# Tuning a nanobody against an Spx/MgsR regulator

The starting design was a nanobody that lay against its target, an Spx/MgsR family transcriptional regulator from Alphaproteobacteria, using both its framework and its CDR loops. All structures and effects described here came from computational assessment of the interface, with nothing measured at the bench.

Target sequence: MIVVYGLKTCDSCTKARRWLGDAGLDHRFVDLRATPPASERLARWADALGGGALGAGALVNRRSITWRGLDAAERAEAEDASGALALVARHPSLIKRPVIEIEAETPGEPVVLQGWTEATRAALANTASAGA

Starting nanobody: QVQLQESGGGLVQPGGSLRLSCAASGFGVRLLTMSWVRQAPGEGREWVSSINVQKGFTYYDDSVKGRFTIARDNVKNTLYLLMDSLKSDDTAVYYCTTIARDRRTGILYQVWGQGTQVTVSS

A model of the two together, with the target as the first chain:
Amino acid sequence: MIVVYGLKTCDSCTKARRWLGDAGLDHRFVDLRATPPASERLARWADALGGGALGAGALVNRRSITWRGLDAAERAEAEDASGALALVARHPSLIKRPVIEIEAETPGEPVVLQGWTEATRAALANTASAGA
Amino acid sequence: QVQLQESGGGLVQPGGSLRLSCAASGFGVRLLTMSWVRQAPGEGREWVSSINVQKGFTYYDDSVKGRFTIARDNVKNTLYLLMDSLKSDDTAVYYCTTIARDRRTGILYQVWGQGTQVTVSS
Repeated sequence: MIVVYGLKTCDSCTKARRWLGDAGLDHRFVDLRATPPASERLARWADALGGGALGAGALVNRRSITWRGLDAAERAEAEDASGALALVARHPSLIKRPVIEIEAETPGEPVVLQGWTEATRAALANTASAGA
Repeated sequence: QVQLQESGGGLVQPGGSLRLSCAASGFGVRLLTMSWVRQAPGEGREWVSSINVQKGFTYYDDSVKGRFTIARDNVKNTLYLLMDSLKSDDTAVYYCTTIARDRRTGILYQVWGQGTQVTVSS
């Protein structure tokens, strides 16, 4: 099962959903504003995206208007793993979108992809061809 | 499980070249996609390049097209990133990552290396 996390108004999220539909890949969409991710899910995303400061930092969209509106102390908070997670929990609009989970069929951690890039599309195409 | 170990980082002058290596070791897995990702101080994480392991298709971020070449040695299970015409903007920690499937269970999982530092300074 593929889950797309994003916003209904986000162009990249819309492109991702269309591409998945055109490819015949079952998926569901979760709106980050309507259903803010729990702290445990944010931690799992950070772990899948490299762990530590690398993984938590990947979640923060440093090019967003929300990021530019933060003061220096808040931006410094994002340099620390727990600080970055706390920051995106307070400001879901900071989460770099889309976040795409490929759920395991058996117990295990999901594969997490981020952004609508050629790398994301290639990964989805490869994992889709390996599925049932 | 699979483990990734990067090497080949270092200090180089602008216009110089480096070759990064990522040795993949593991038992009972099928590697699907291998990628290079980088992170510079004060910057977010940037995808650099990917290779489809089975079909050999390669993909590049626009900022590195024409300068970087991704390649894989199937015999040694080693991913390479050949970096030419390096610029100061290429200074970052470079990480290798893969998406793999366990051949016995079919579980998909993602693995990251520890990173190798590339510094381009005048």

Residues are numbered sequentially along each chain, without an antibody numbering scheme. In the binder's framework, Gln39, Arg45 and Tyr95 gathered around the target's Leu54, while Arg45 and Trp112 hydrogen-bonded to the target backbone at Leu49 and Ala48, respectively.

A second patch followed a target helix. The binder's Trp47 rested on Ala119 of that helix, Tyr59 lay across Glu118 and Ala122, and both Thr33 and Asn52 hydrogen-bonded to Asn126. From CDR3, Ile99 and Leu108 covered Val111 on a target strand, with Leu108 also reaching the target's Ile102 and Thr127.

Each mutant carried one replacement in the binder and was compared with the incumbent, the best design up to that point.

## 1. Arg101→Gln

Arg101→Gln in CDR3 was predicted to weaken binding. The arginine had only grazed the target's Thr127, Ala130 and Gly131, and the glutamine could not be placed reliably. Arginine's length or charge may have mattered, but such faint contacts did not establish a cause.

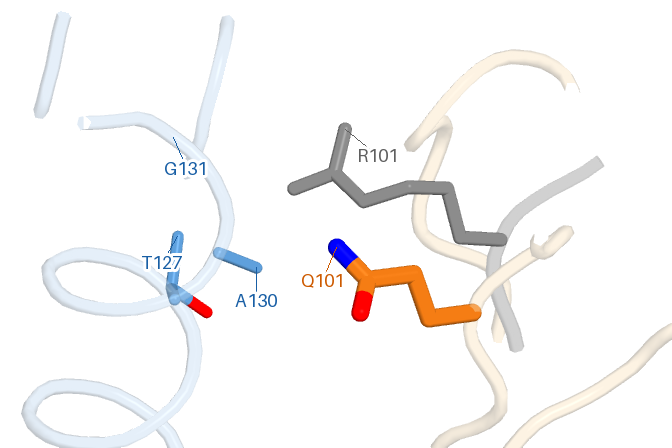
Arg101→Gln, with the old side chain in gray, the new one in orange, and the target's Thr127, Ala130 and Gly131 in blue. Each close-up shows one of several predicted models, with close polar atoms joined by dashes; the text counts only contacts that most of the models share.

## 2. Asn52→Asp

The modelled interface improved with Asn52→Asp in CDR2, and this mutant became the incumbent. Aspartate has nearly the shape of asparagine, and it kept the hydrogen bond to the target's Asn126. Its charged carboxylate may have been a better acceptor for that bond. Elsewhere, the binder's Arg30 gained a hydrogen bond to the target backbone at Ala132, so the benefit was not necessarily local.

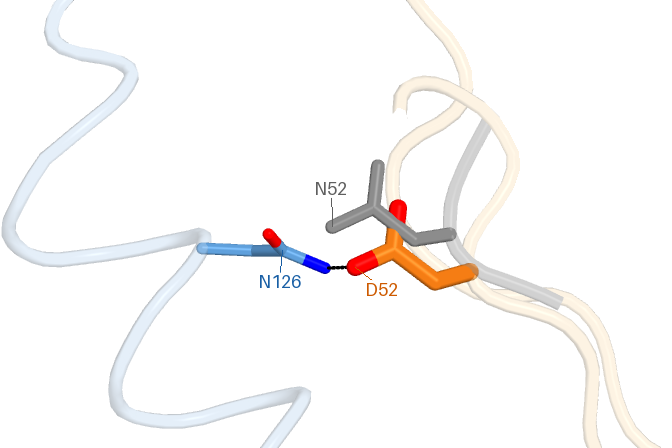
Asn52→Asp beside the target's Asn126.

## 3. Arg101→Ser

Arg101→Ser left predicted binding about the same and was not kept. In the incumbent, this CDR3 arginine hydrogen-bonded to the backbone of the target's Thr127, whereas the short serine found no lasting contact. The binder's Arg30 also lost its bond, while its Ile107 gained packing against the target's Thr106. That gain may have offset the losses, and arginine was evidently dispensable in this setting.

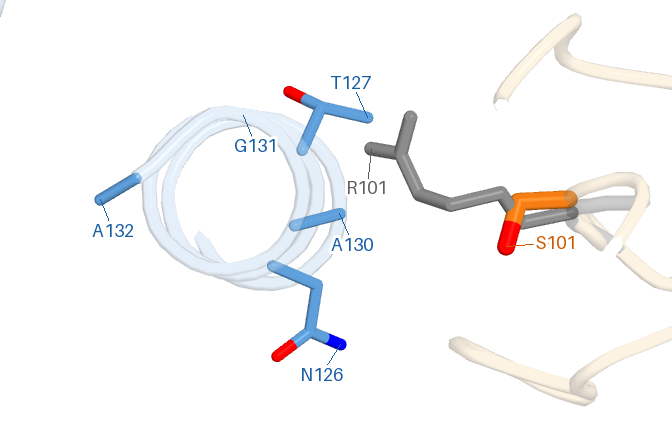
Arg101→Ser near the target's Asn126, Thr127, Ala130, Gly131 and Ala132.

## 4. Leu108→Ile

With Leu108→Ile in CDR3, the modelled interface deteriorated. Both isomers packed against the target's Val111 and Thr127, so the differences lay elsewhere. The binder's Arg30 and Gln110 lost hydrogen bonds to the target backbone at Ala132 and Val112, although its Leu32 gained contact with the target's Ala130. Isoleucine branches closer to the backbone and may have shifted the loop. Leucine stayed.

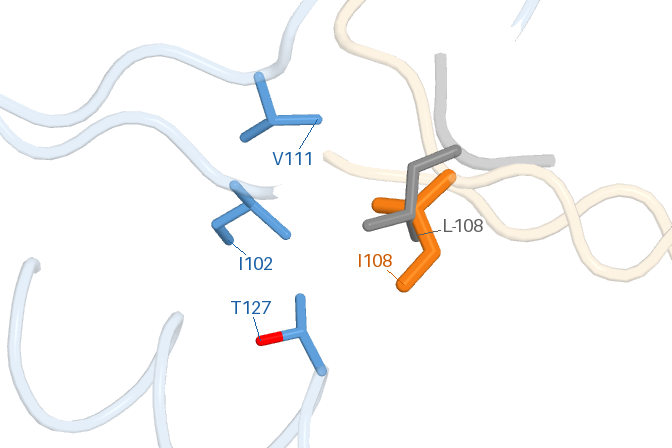
Leu108→Ile with the target's Ile102, Val111 and Thr127.

## 5. Asp52→Arg

Asp52→Arg was predicted to weaken binding greatly. The CDR2 aspartate had hydrogen-bonded to the target's Asn126, and no dependable placement emerged for arginine. A long, positive side chain plausibly fitted poorly where a compact one had sat against the helix, though size and charge could not be told apart as causes.

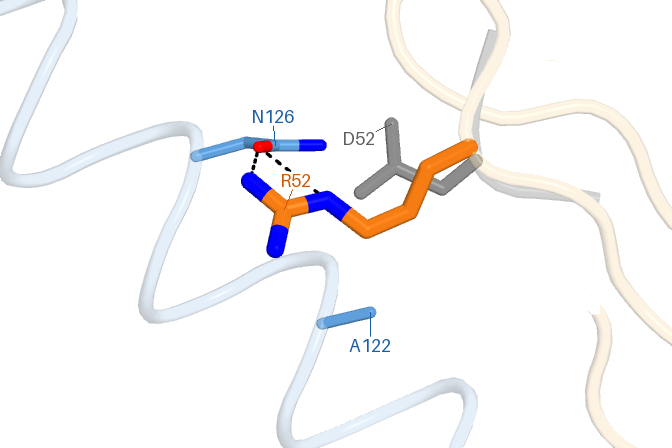
Asp52→Arg alongside the target's Ala122 and Asn126.

## 6. Tyr59→Leu

The modelled interface deteriorated sharply after Tyr59→Leu in CDR2. Tyrosine had spanned the target's Glu118 and Ala122, one helical turn apart, while leucine's position remained uncertain. A broad, flat ring probably covered this stretch of helix in a way that a shorter, branched side chain could not.

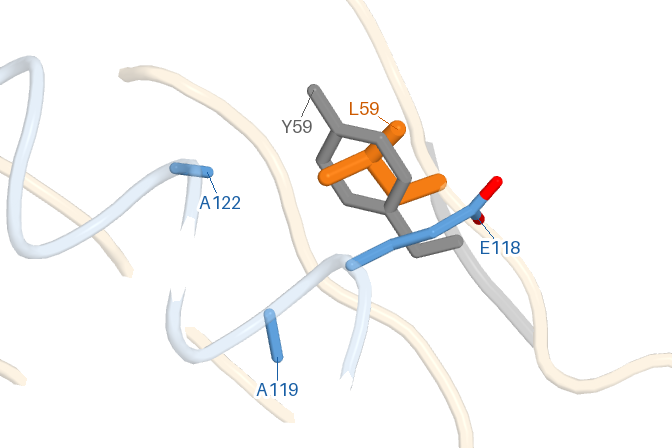
Tyr59→Leu with the target's Glu118, Ala119 and Ala122.

## 7. Tyr109→Leu

Tyr109→Leu in CDR3 was predicted to strengthen binding and was carried forward alongside Asp52. Tyrosine had made no consistent contact, and leucine only brushed the target's Val111. The larger changes involved its neighbours: the binder's Arg101 formed a salt bridge with the target's Glu103, and the binder's Leu108 gained packing against Ile102 and Glu103. Removing the bulky ring may have let the loop settle closer to that target strand.

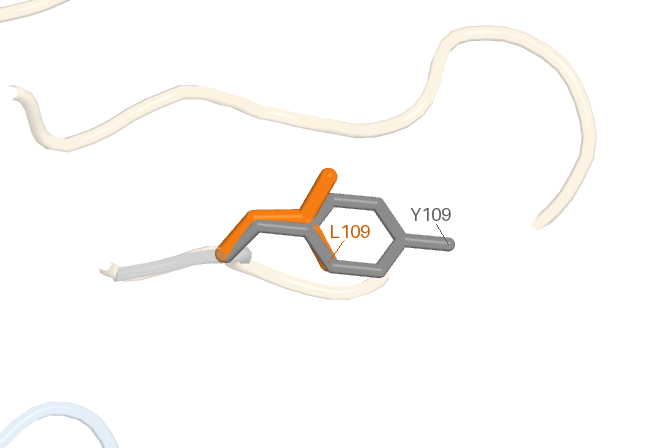
Tyr109→Leu, with no target residue near enough to be drawn.

## 8. Thr33→Leu

Thr33→Leu in CDR1 improved the modelled interface and joined the incumbent. Threonine's hydrogen bond to the target's Asn126 gave way to leucine packing against Ala123 on the same helix. Alanine's small methyl group leaves room for a larger nonpolar partner, and covering it was probably worth more than the lost bond, especially as the binder's Asp52 still engaged Asn126.

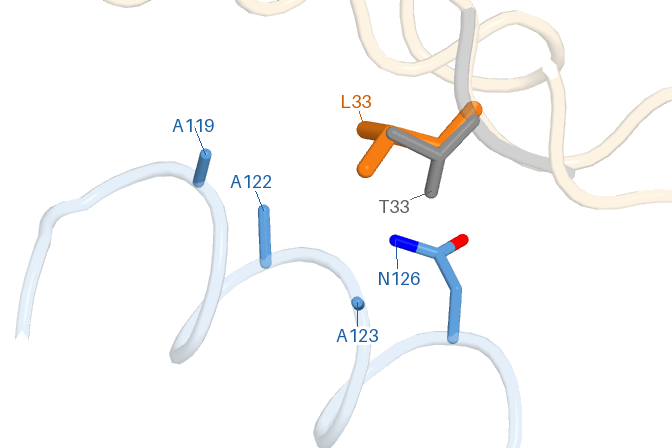
Thr33→Leu facing the target's Ala119, Ala122, Ala123 and Asn126.

## 9. Leu108→Asp

Predicted binding hardly moved with Leu108→Asp, so the incumbent stood. Leucine had touched the target's Glu103, Val111 and Thr127, and aspartate retained only Thr127. The binder's Ile99 and Gln110 also lost packing against the target's Val111 and Ala48, respectively. The contacts did not explain why these losses were tolerated.

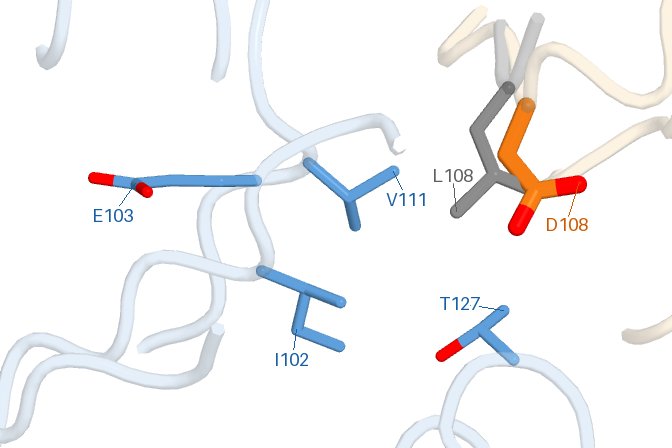
Leu108→Asp among the target's Ile102, Glu103, Val111 and Thr127.

## 10. Leu109→Ala

The modelled interface held steady with Leu109→Ala, and leucine was retained. Both side chains merely skimmed the target's Val111. Since alanine did about as well, the earlier gain at this CDR3 position probably owed more to removing tyrosine than to anything leucine supplied.

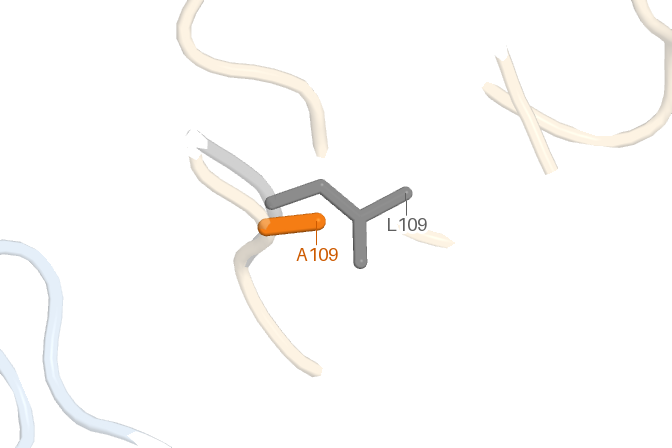
Leu109→Ala, with no target residue within drawing range.

## 11. Tyr59→Val

Tyr59→Val was predicted to weaken binding. Valine still met the target's Glu118 but lost the contact with Ala122, consistent with a side chain too short to span a helical turn. The penalty was smaller than with leucine, however, so length alone did not account for this CDR2 position's preferences.

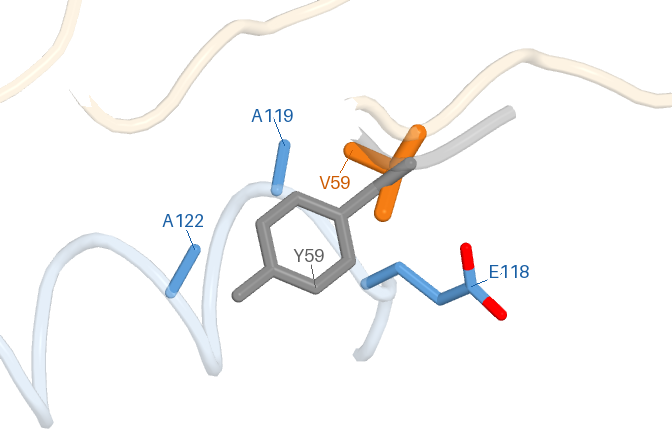
Tyr59→Val beside the target's Glu118, Ala119 and Ala122.

## 12. Leu108→Tyr

Leu108→Tyr made no appreciable difference to predicted binding and was not adopted. Tyrosine kept the packing against the target's Val111 and Thr127 and added a hydrogen bond to the Thr127 backbone, but lost contact with Glu103. Meanwhile, the binder's Arg101 lost its own bond to that backbone, its Ile99 left Val111, and its Gln110 exchanged packing against the target's Ala48 for Val112. The gains and losses across CDR3 appeared to cancel.

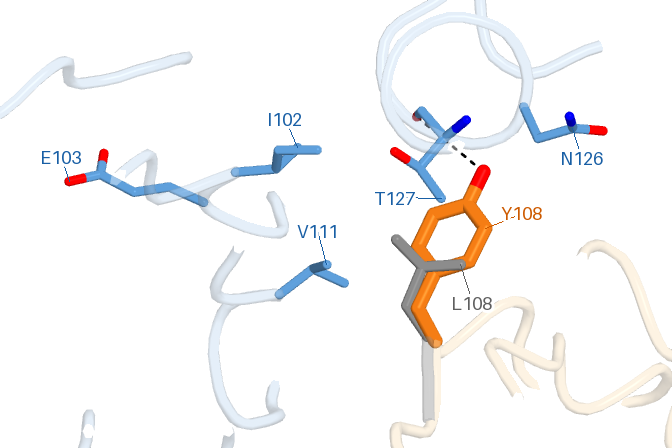
Leu108→Tyr with the target's Ile102, Glu103, Val111, Asn126 and Thr127.

## 13. Asp52→Ser

After Asp52→Ser, the modelled interface was about as good as before, and aspartate stayed. Serine made only glancing contact with the target's Asn126 in place of the hydrogen bond. Neither that bond nor a negative charge therefore seemed essential in this incumbent. Set against the arginine result, this suggested that compactness mattered at this CDR2 site, although size could not explain aspartate's earlier advantage over asparagine.

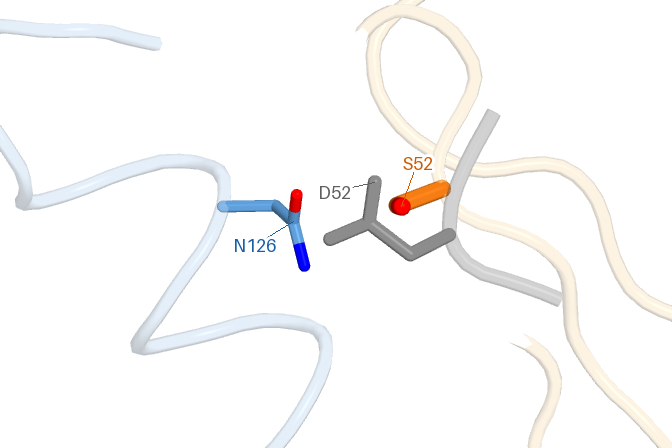
Asp52→Ser next to the target's Asn126.

## 14. Tyr59→Phe

Tyr59→Phe was essentially neutral for predicted binding, leaving the incumbent in place. Phenylalanine covered the target's Glu118 and Ala122 just as tyrosine had. Together with the leucine and valine mutants, this pointed to the aromatic ring as the useful feature, with little contribution from the hydroxyl.

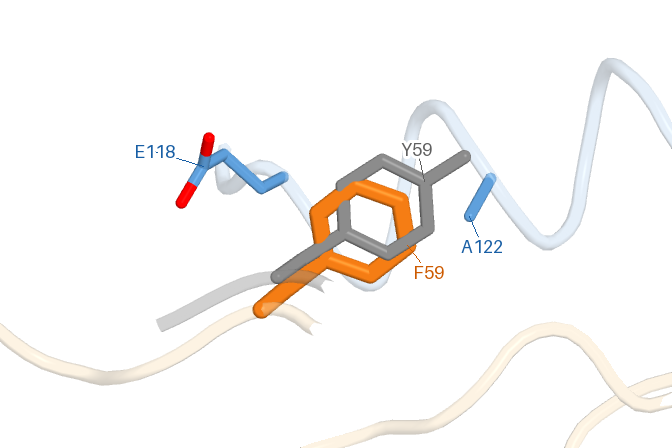
Tyr59→Phe against the target's Glu118 and Ala122.

## 15. Ser50→Glu

Ser50→Glu in CDR2 was predicted to weaken binding severely. Serine had scarcely reached the target's Ala119. Glutamate packed against it, and the binder's Leu33 gained contact with the target's Asn126. The extra contact probably came at the price of crowding a carboxylate against a nonpolar surface, where it would shed water without finding a compensating charge.

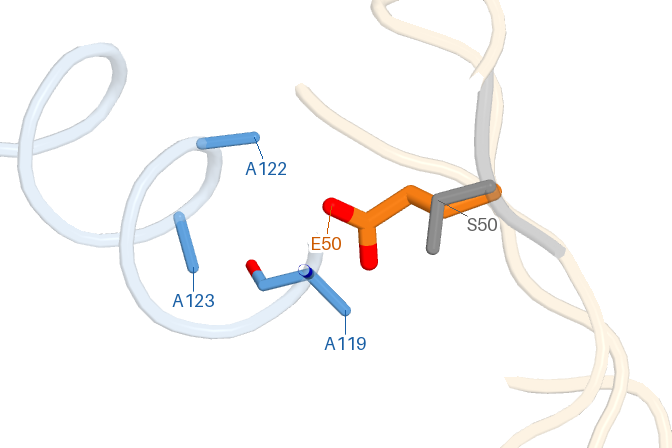
Ser50→Glu near the target's Ala119, Ala122 and Ala123.

## The best design

The best design was mutant 8, which combined Thr33→Leu, Asn52→Asp and Tyr109→Leu. Its interface was modelled with confidence, and it was predicted to bind far better than the starting nanobody.

Final nanobody: QVQLQESGGGLVQPGGSLRLSCAASGFGVRLLLMSWVRQAPGEGREWVSSIDVQKGFTYYDDSVKGRFTIARDNVKNTLYLLMDSLKSDDTAVYYCTTIARDRRTGILLQVWGQGTQVTVSS

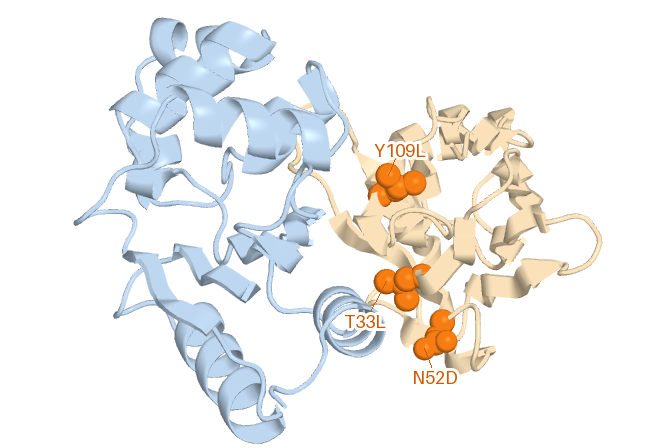
The whole final complex, with the target in pale blue, the binder in pale orange and the side chains that differ from the start as orange spheres.

## What this target wants from a binder

Along the target helix from Glu118 to Asn126, the predictions favored an aromatic ring at binder position 59, either tyrosine or phenylalanine, and a nonpolar leucine at 33 to cover the target's Ala123. They preferred a compact aspartate or serine at 52 and the small serine at 50. The choices to avoid were leucine or valine at 59, arginine at 52 and glutamate at 50.

In CDR3, the predictions favored leucine or alanine over tyrosine at 109. Position 108 accepted leucine, aspartate or tyrosine but fared worse with isoleucine. Arg101 paired with the target's Glu103 in the best design; in earlier settings, serine was tolerated there and glutamine was not. The binder's Ile99 and Gln110 added packing against the target's Val111.

The framework supplied the rest of the modelled interface, with Gln39, Arg45, Tyr95 and Trp112 around the target's Leu49 and Leu54, and Trp47 against its Thr117 and Ala119. These long or aromatic side chains were never varied, so their individual worth remained untested.